Mutating a minibinder against a Lachnospiraceae Ryr domain protein

The target is a ryanodine receptor Ryr domain-containing protein from Lachnospiraceae, possibly a single domain of it.

Target sequence: MVEKETEKLSDNMWKDLEQIAENVHNAWAQERLRQGWRYGSIYDRTDKTHPSLIPYGDLTELEKQVDRETALQVIRSLIRLGYRIEKE

Starting minibinder: GKLPSKEEIEKILFEALKEQYNFSEEEEKKVKEFIEDFVENYVLKRMEKKAEKLGGEEPDYDLSKFAVFLKRVIEILRQ

Structure prediction before any mutation:
């Protein structure tokens, strides 16, 4: 009996979006660290401190959801421009 | 206000990509099309919502992170 693929793809989609969000956050953080930024509880451009310079897993759920939504919107923009996105 | 315009955001994102990529004329056109769509349909609304919160000096944070997302798109498109 063939399982319903739609529910499986939805769950996998959110897991994939989370992985994208984590990869992007960590890449952003590494570049900021390379540029001399460090963690600080308050954003400060002069002192180069940023409260999100922590591992993705330590971000608040609100912050993680922003990154997940951004990943989703990137995919939507690709689709609107005519790209086809498929997963094996 | 303090929020950059659509055109300013598009320029900032494109310039951030040019720091890492040397685009052909055809690639530049496609990348700009993507940036325009992404900014119009998502980034502007996101930045307006964030600016309404207390301490709204985080436009630089959002834009630098959007640039990282865009770099991933370019890597995919070049494969």
């Amino acid at each position: 009996m063939v399982e319903k693929e739609t529910e499986k793809l939805s769950d996998n989609m959110w897991k994939d979006l989370e992985q994208i969000a984590e990869n992007v956050h960590n890449a952003w953080a590494q570049e900021r660290l390379r540029q001399g930024w460090r963690y600080g509880s308050i954003y400060d451009r002069t002192d180069k401190t940023h409260p999100s310079l922590i591992p993705y897993g330590d971000l608040t759920e609100l912050e993680k959801q922003v990154d997940r939504e951004t990943a989703l919107q990137v995919i939507r923009s690709l689709i609107r421009l005519g790209y086809r996105i498929e997963k094996e | 206000g303090k929020l950059p315009s659509k055109e300013e955001i598009e320029k900032i994102l494109f310039e951030a990509l040019k720091e890492q990529y040397n685009f052909s004329e055809e690639e530049e056109k496609k990348v700009k099309e993507f940036i325009e769509d992404f900014v119009e349909n998502y980034v502007l609304k996101r930045m307006e919502k964030k600016a309404e919160k207390l301490g709204g000096e985080e436009p630089d944070y959002d834009l630098s992170k959007f640039a990282v997302f865009l770099k991933r798109v370019i890597e995919i498109l070049r494969q």

All structures and binding outcomes here are computed predictions, and none has been measured in an experiment.

The modeled complex suggests that F34A, E57D and S64I together greatly loosen binding compared with the starting design, our first incumbent. The variant has no reliable placement on the target. In the incumbent, Phe34 in helix 2 covers the target's Val74, Ser77, Leu78 and Leu81, while Ser64 in helix 4 hydrogen bonds to its Trp28 and Arg32. Alanine offers little cover and isoleucine has no hydroxyl, so either could be responsible.

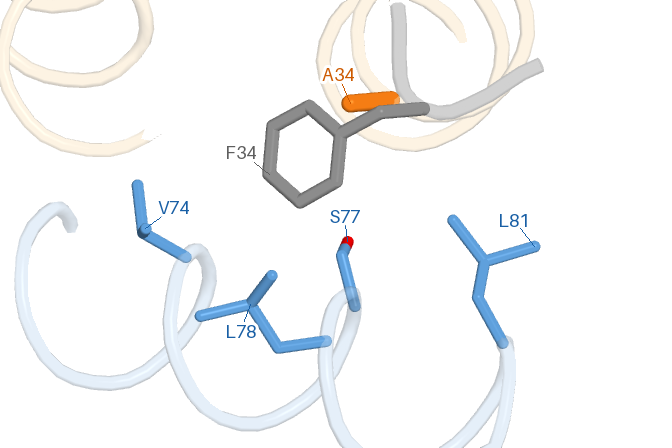
F34A near target Val74, Ser77, Leu78 and Leu81, with the variant laid onto the earlier pose (old side chain gray, new one orange, target residues blue). Only one of the repeated predictions is pictured each time, with dashes for its possible hydrogen bonds; the text follows the consensus of the predictions, so the two can differ.

Modeled next are M47L and R72A, which appear to enhance binding. Position 47 in helix 3 stays clear of the target. Arg72 in helix 4 only grazed the target's Asn23, Val24 and Ala27, and alanine makes no lasting contact. The binder's Tyr42 gains contact with target Glu69, but the contacts offer no clear explanation. This variant becomes the incumbent.

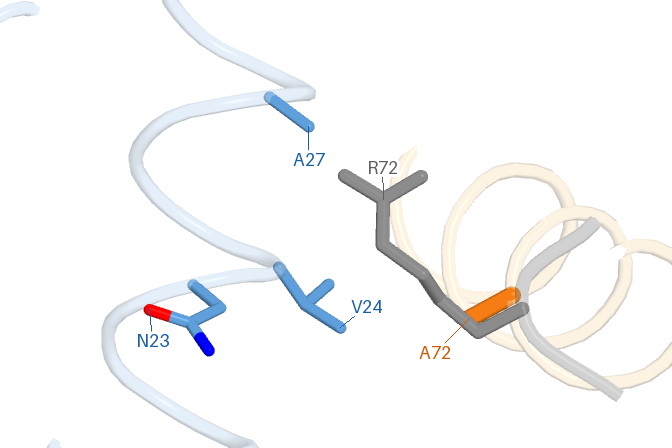
R72A beside target Asn23, Val24 and Ala27.

The K65Y, V68S, F69Y variant is predicted to bind less tightly than the incumbent. All three sit in helix 4. Lys65 hydrogen bonded to the target's His25, lay against Trp28 and formed a salt bridge with Asp67. Tyrosine hydrogen bonds to Asp67 but gives up the rest. Ser68 loses valine's contact with target Val24, while Tyr69 keeps most of phenylalanine's neighbors. Lost charge pairing and nonpolar contact are plausible causes.

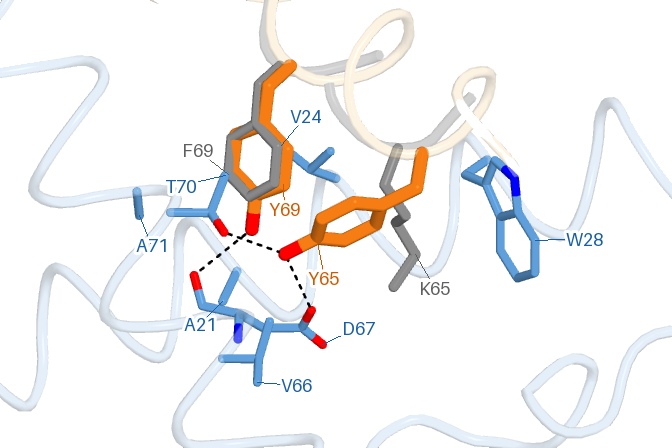
F69Y and K65Y among target Val24, Trp28, Asp67, Thr70 and Ala71.

For Y42H, D60S and K65E, predicted affinity is far lower, and no dependable pose emerges. The binder's loop residue Tyr42 hydrogen bonded to target Thr70, and its Asp60 engaged target Arg32 and Tyr43. Glu65 would put a negative charge beside the target's Asp67, a likely source of repulsion, though this variant cannot isolate it.

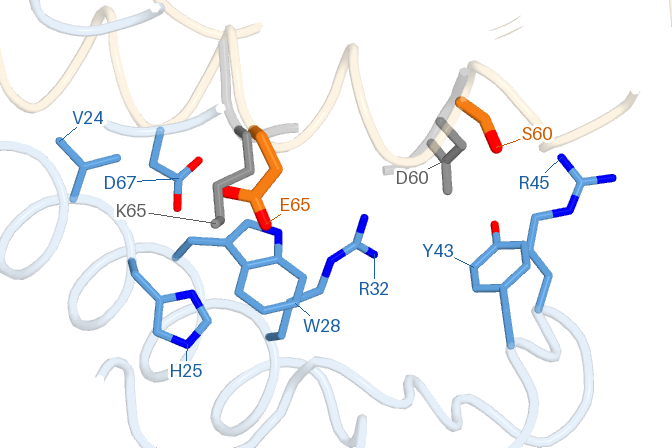
K65E and D60S laid onto the earlier pose, near target His25, Arg32, Tyr43 and Asp67.

Carrying R46W, D60R and Y61L, the binder forms a predicted interaction that roughly matches the incumbent's. Trp46 only brushes target Val66, where arginine rested. At the start of helix 4, Arg60 loses the salt bridge to target Arg32 and approaches the like-charged Arg45, and Leu61 drops tyrosine's contacts with target Trp28, His50 and Ser52. This edge of the interface seems forgiving. The incumbent stays.

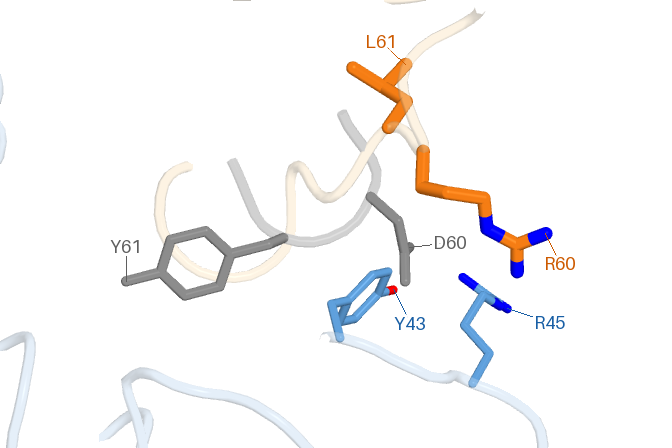
D60R and Y61L near target Tyr43 and Arg45, with the old binder laid onto the new pose.

The model suggests that K65R with L77A loosens binding sharply. Arg65 preserves the hydrogen bond to target His25 and the salt bridge to Asp67, while Ala77, late in helix 4, loses leucine's contact with target Tyr83. The missing leucine may be the cost, although arginine's bulkier tip could also fit poorly.

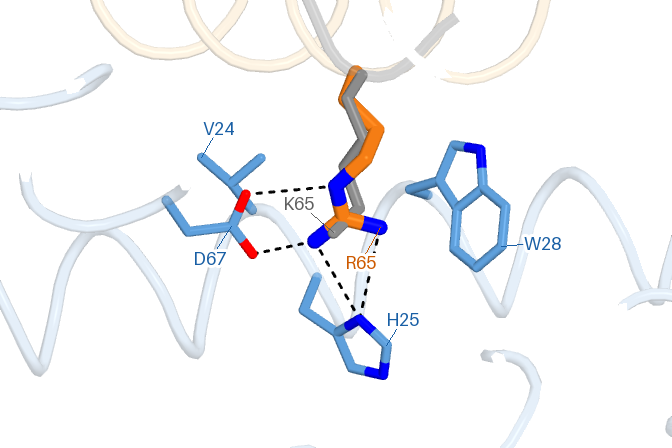
K65R among target Val24, His25, Trp28 and Asp67.

When F38Q and K65H are modeled, they appear to impair binding severely, leaving the pose uncertain. Phe38 in helix 2 lay against the target's Gln73 and Val74, and glutamine is a polar substitute for that ring. Histidine is shorter than lysine and mostly uncharged, so it is a poor partner for target Asp67.

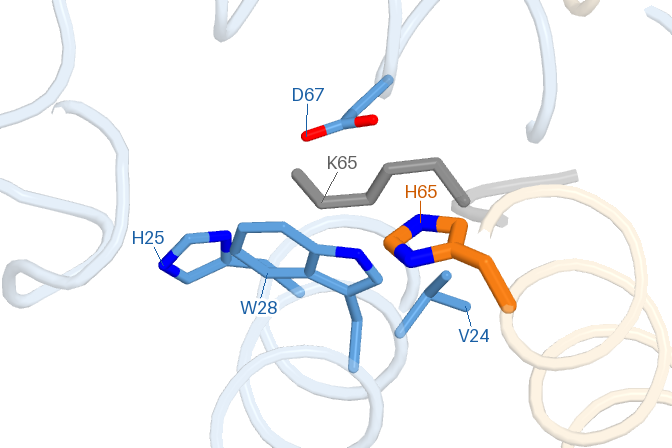
K65H with target Val24, His25, Trp28 and Asp67.

The E33D, F34M variant is expected to bind far less tightly than the incumbent. Asp33 in helix 2 settles against target Leu81, which glutamate only skimmed. Of the target residues Phe34 covered, Met34 retains just Leu78. The flexible methionine probably covers this largely hydrophobic patch less well.

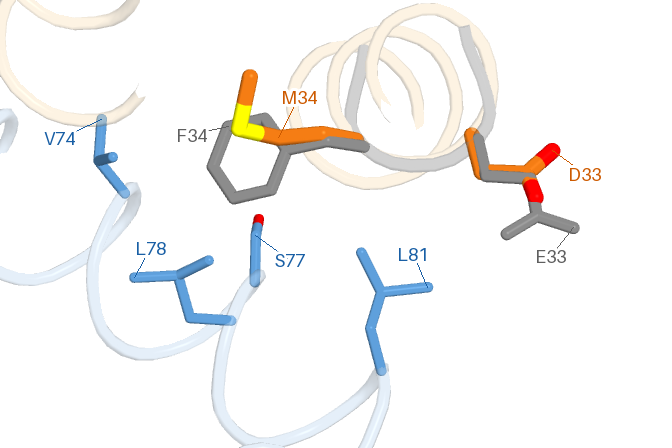
F34M and E33D by target Val74, Ser77, Leu78 and Leu81.

With D37A and F69H, computed affinity is much lower and the binder finds no convincing position. Asp37 in helix 2 hydrogen bonded to the target's Ser77 and paired with Arg80, neither of which alanine can do. Phe69 sat among target Val24, Asp67, Thr70, Ala71 and Val74, a mostly nonpolar setting that likely suits histidine poorly.

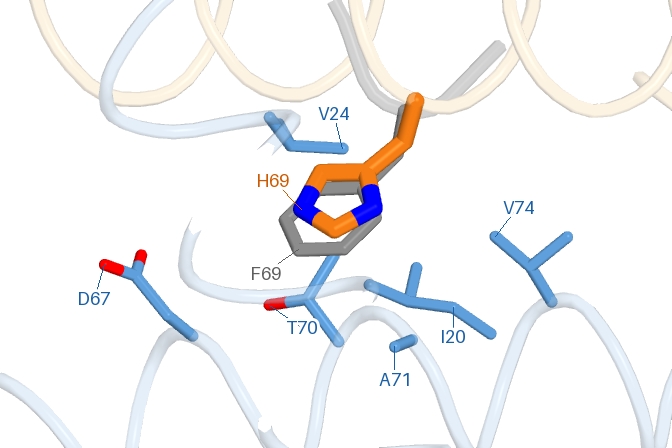
F69H among target Val24, Asp67, Thr70, Ala71 and Val74.

With E33W, Y42N and E57D, the modeled interaction is much weaker than the incumbent's. Trp33 rests on target Leu81, and Asp57 loses a faint contact with target Tyr43. Asn42 still reaches the target's Gln73 but loses Glu69 and the hydrogen bond to Thr70, presumably because it is too short. A new salt bridge from binder Arg46 to target Glu69 does not make up the difference.

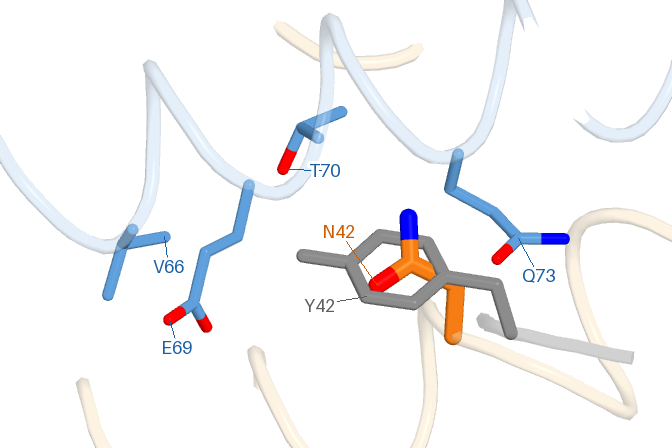
Y42N near target Val66, Glu69, Thr70 and Gln73.

The predicted complex indicates that F38V with Y42H loosens binding. His42 keeps tyrosine's contacts, including the hydrogen bond to target Thr70. The smaller Val38 holds target Val74 but loses Gln73, which makes it the likelier cause.

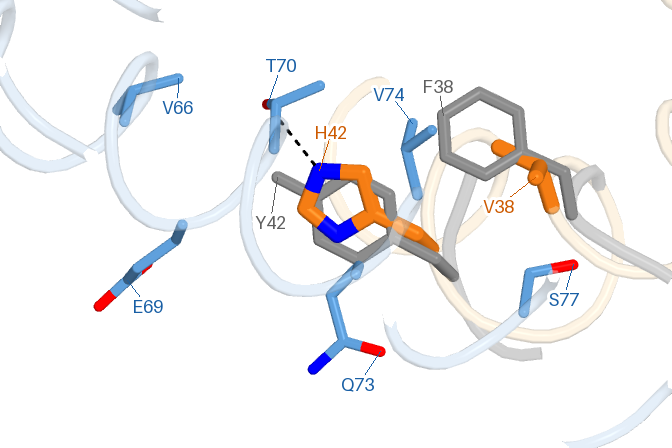
Y42H and F38V along target Glu69, Thr70, Gln73 and Val74.

F38L and S64W, modeled together, appear to impair binding greatly. Leu38 keeps phenylalanine's target partners. Trp64 leans on the target's Arg32 but loses serine's hydrogen bonds to it and to Trp28. This hints that position 64 needs a small polar group, though leucine may also be an imperfect replacement for the ring.

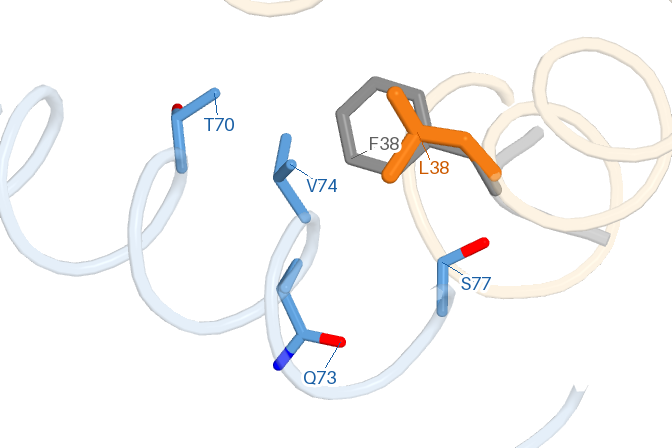
F38L beside target Thr70, Gln73, Val74 and Ser77.

The G1S, F34L, E48K variant is predicted to bind more tightly than the incumbent. The terminal position 1 and position 48 in helix 3 make no lasting target contact. Leu34 gives up the target's Val74 but still covers Ser77, Leu78 and Leu81. Binder Phe38 gains contact with target Thr70 and a backbone hydrogen bond with Ser77, and binder Asp62 pairs with target Arg32, while binder residues 60 and 61 lose some contacts. Leucine may let helix 2 seat better, but the credit belongs to all three mutations, which carry forward in the new incumbent.

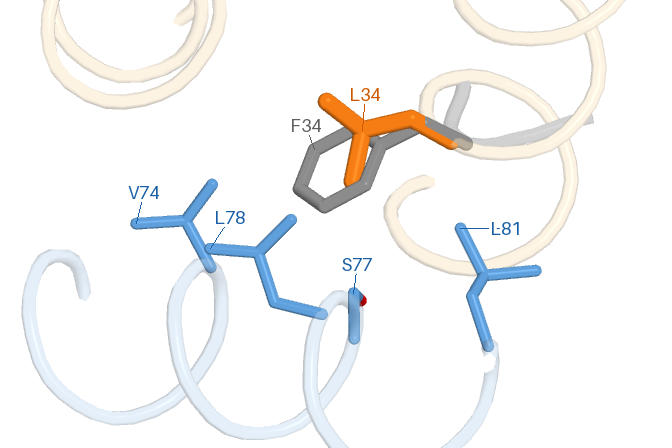
F34L by target Val74, Ser77, Leu78 and Leu81.

For D37S and S64N, predicted affinity is lower. Ser37 still touches the target's Ser77 but loses that hydrogen bond and the Arg80 salt bridge. Asn64 only grazes target Trp28 and Arg32, where serine hydrogen bonded. Being polar is apparently not enough, as length and geometry seem to matter too.

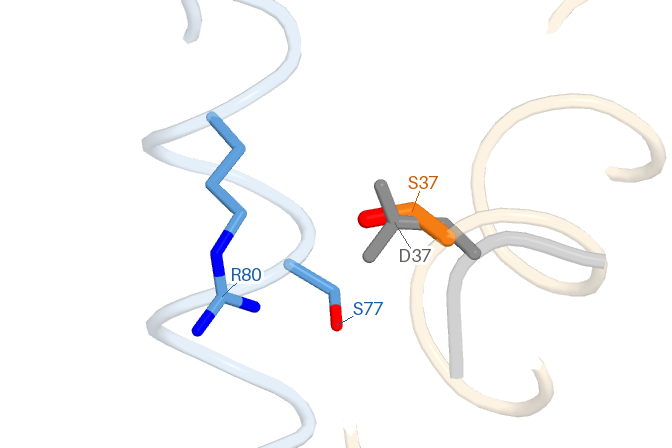
D37S beside target Ser77 and Arg80.

Carrying L34A, D37A and E58D, the binder forms a far weaker predicted interaction. Ala34 leaves the target's leucine patch, and Ala37 keeps only a glancing contact with Arg80. Asp58 picks up target Tyr43, evidently too little to offset these losses along helix 2.

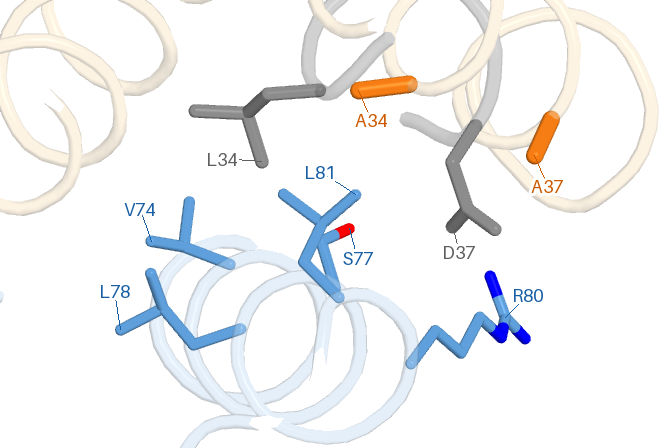
L34A and D37A facing target Ser77, Leu78, Arg80 and Leu81.

The model suggests that D62W and F69M loosen binding drastically, with no trustworthy pose. Tryptophan cannot reproduce Asp62's salt bridge to target Arg32, and methionine removes the flat ring between target Val24 and Thr70. Earlier incumbents managed without that salt bridge, so suspicion falls on the lost ring or the added bulk at 62.

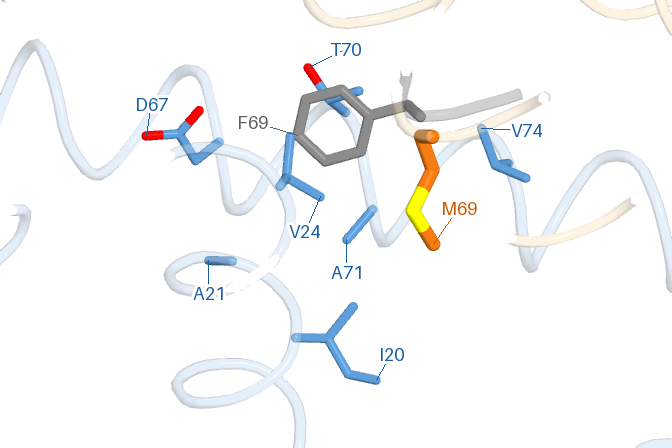
F69M among target Val24, Asp67, Thr70, Ala71 and Val74.

Modeled next are E33A and P59A, which appear to enhance binding. Ala33 touches target Leu81 just as glutamate did, and position 59 has no lasting target contact before or after, so contacts do not explain the gain. Alanine's taste for helices may help, as may removing a charge beside a hydrophobic residue. This variant becomes the incumbent.

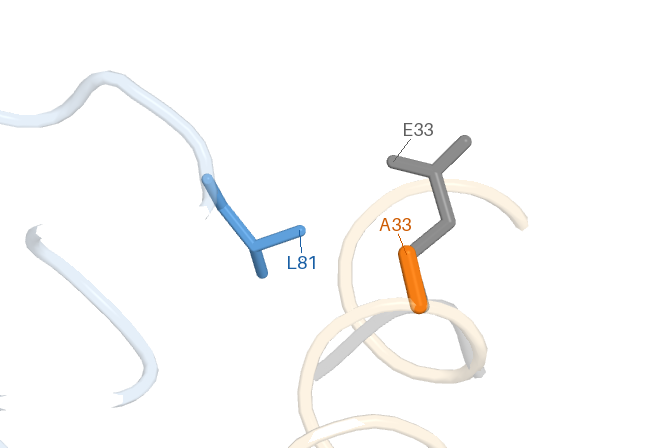
E33A next to target Leu81.

The F38Q, N41Y variant is predicted to bind far less tightly, and its placement is unresolved. Phe38 had covered the target's Thr70, Gln73 and Val74, while Asn41 rested on its Arg80. Glutamine at 38 again accompanies a lost pose, though the bulky tyrosine may contribute.

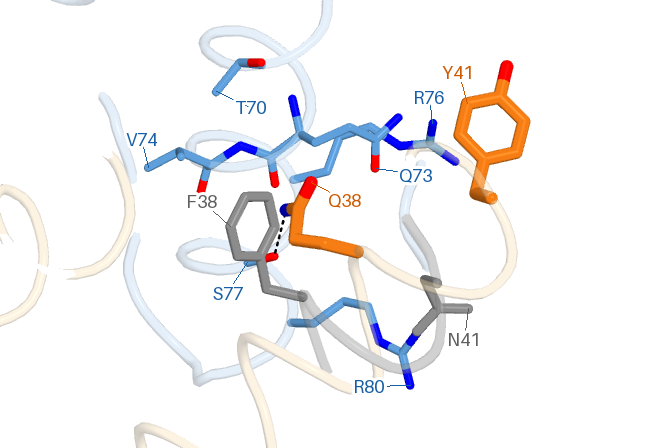
F38Q and N41Y near target Thr70, Gln73, Val74, Ser77 and Arg80.

The best design overall carries G1S, E33A, F34L, M47L, E48K, P59A and R72A. It is predicted to bind far better than the starting design, with a confidently modeled interface.

Final minibinder: SKLPSKEEIEKILFEALKEQYNFSEEEEKKVKALIEDFVENYVLKRLKKKAEKLGGEEADYDLSKFAVFLKAVIEILRQ

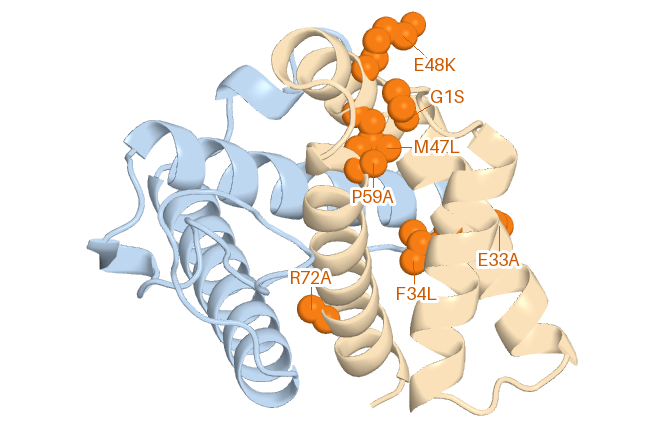
The final complex, with the target pale blue, the binder pale orange and side chains that differ from the start as orange spheres.

So what does this target want? Mutations always came in groups, so preferences at single positions are inferences. Along binder helix 2, the predictions favor leucine at 34 against the target's Leu78 and Leu81, aspartate at 37 for Ser77 and Arg80, and phenylalanine at 38 over Thr70, Gln73 and Val74. The loop is best served by a ring at 42 that can hydrogen bond to target Thr70, as tyrosine does.

Along helix 4, they favor serine at 64 for the target's Trp28 and Arg32, lysine at 65 for His25 and Asp67, valine at 68 and phenylalanine at 69 around Val24, and leucine at 77 against Tyr83. Binder positions 46, 60 and 61 look more tolerant, and alanine sits well at 33, 59 and 72. The predictions argue against alanine or methionine at 34, losing the acid at 37, smaller or polar residues at 38, bulk at 64, and replacing Lys65 or Phe69.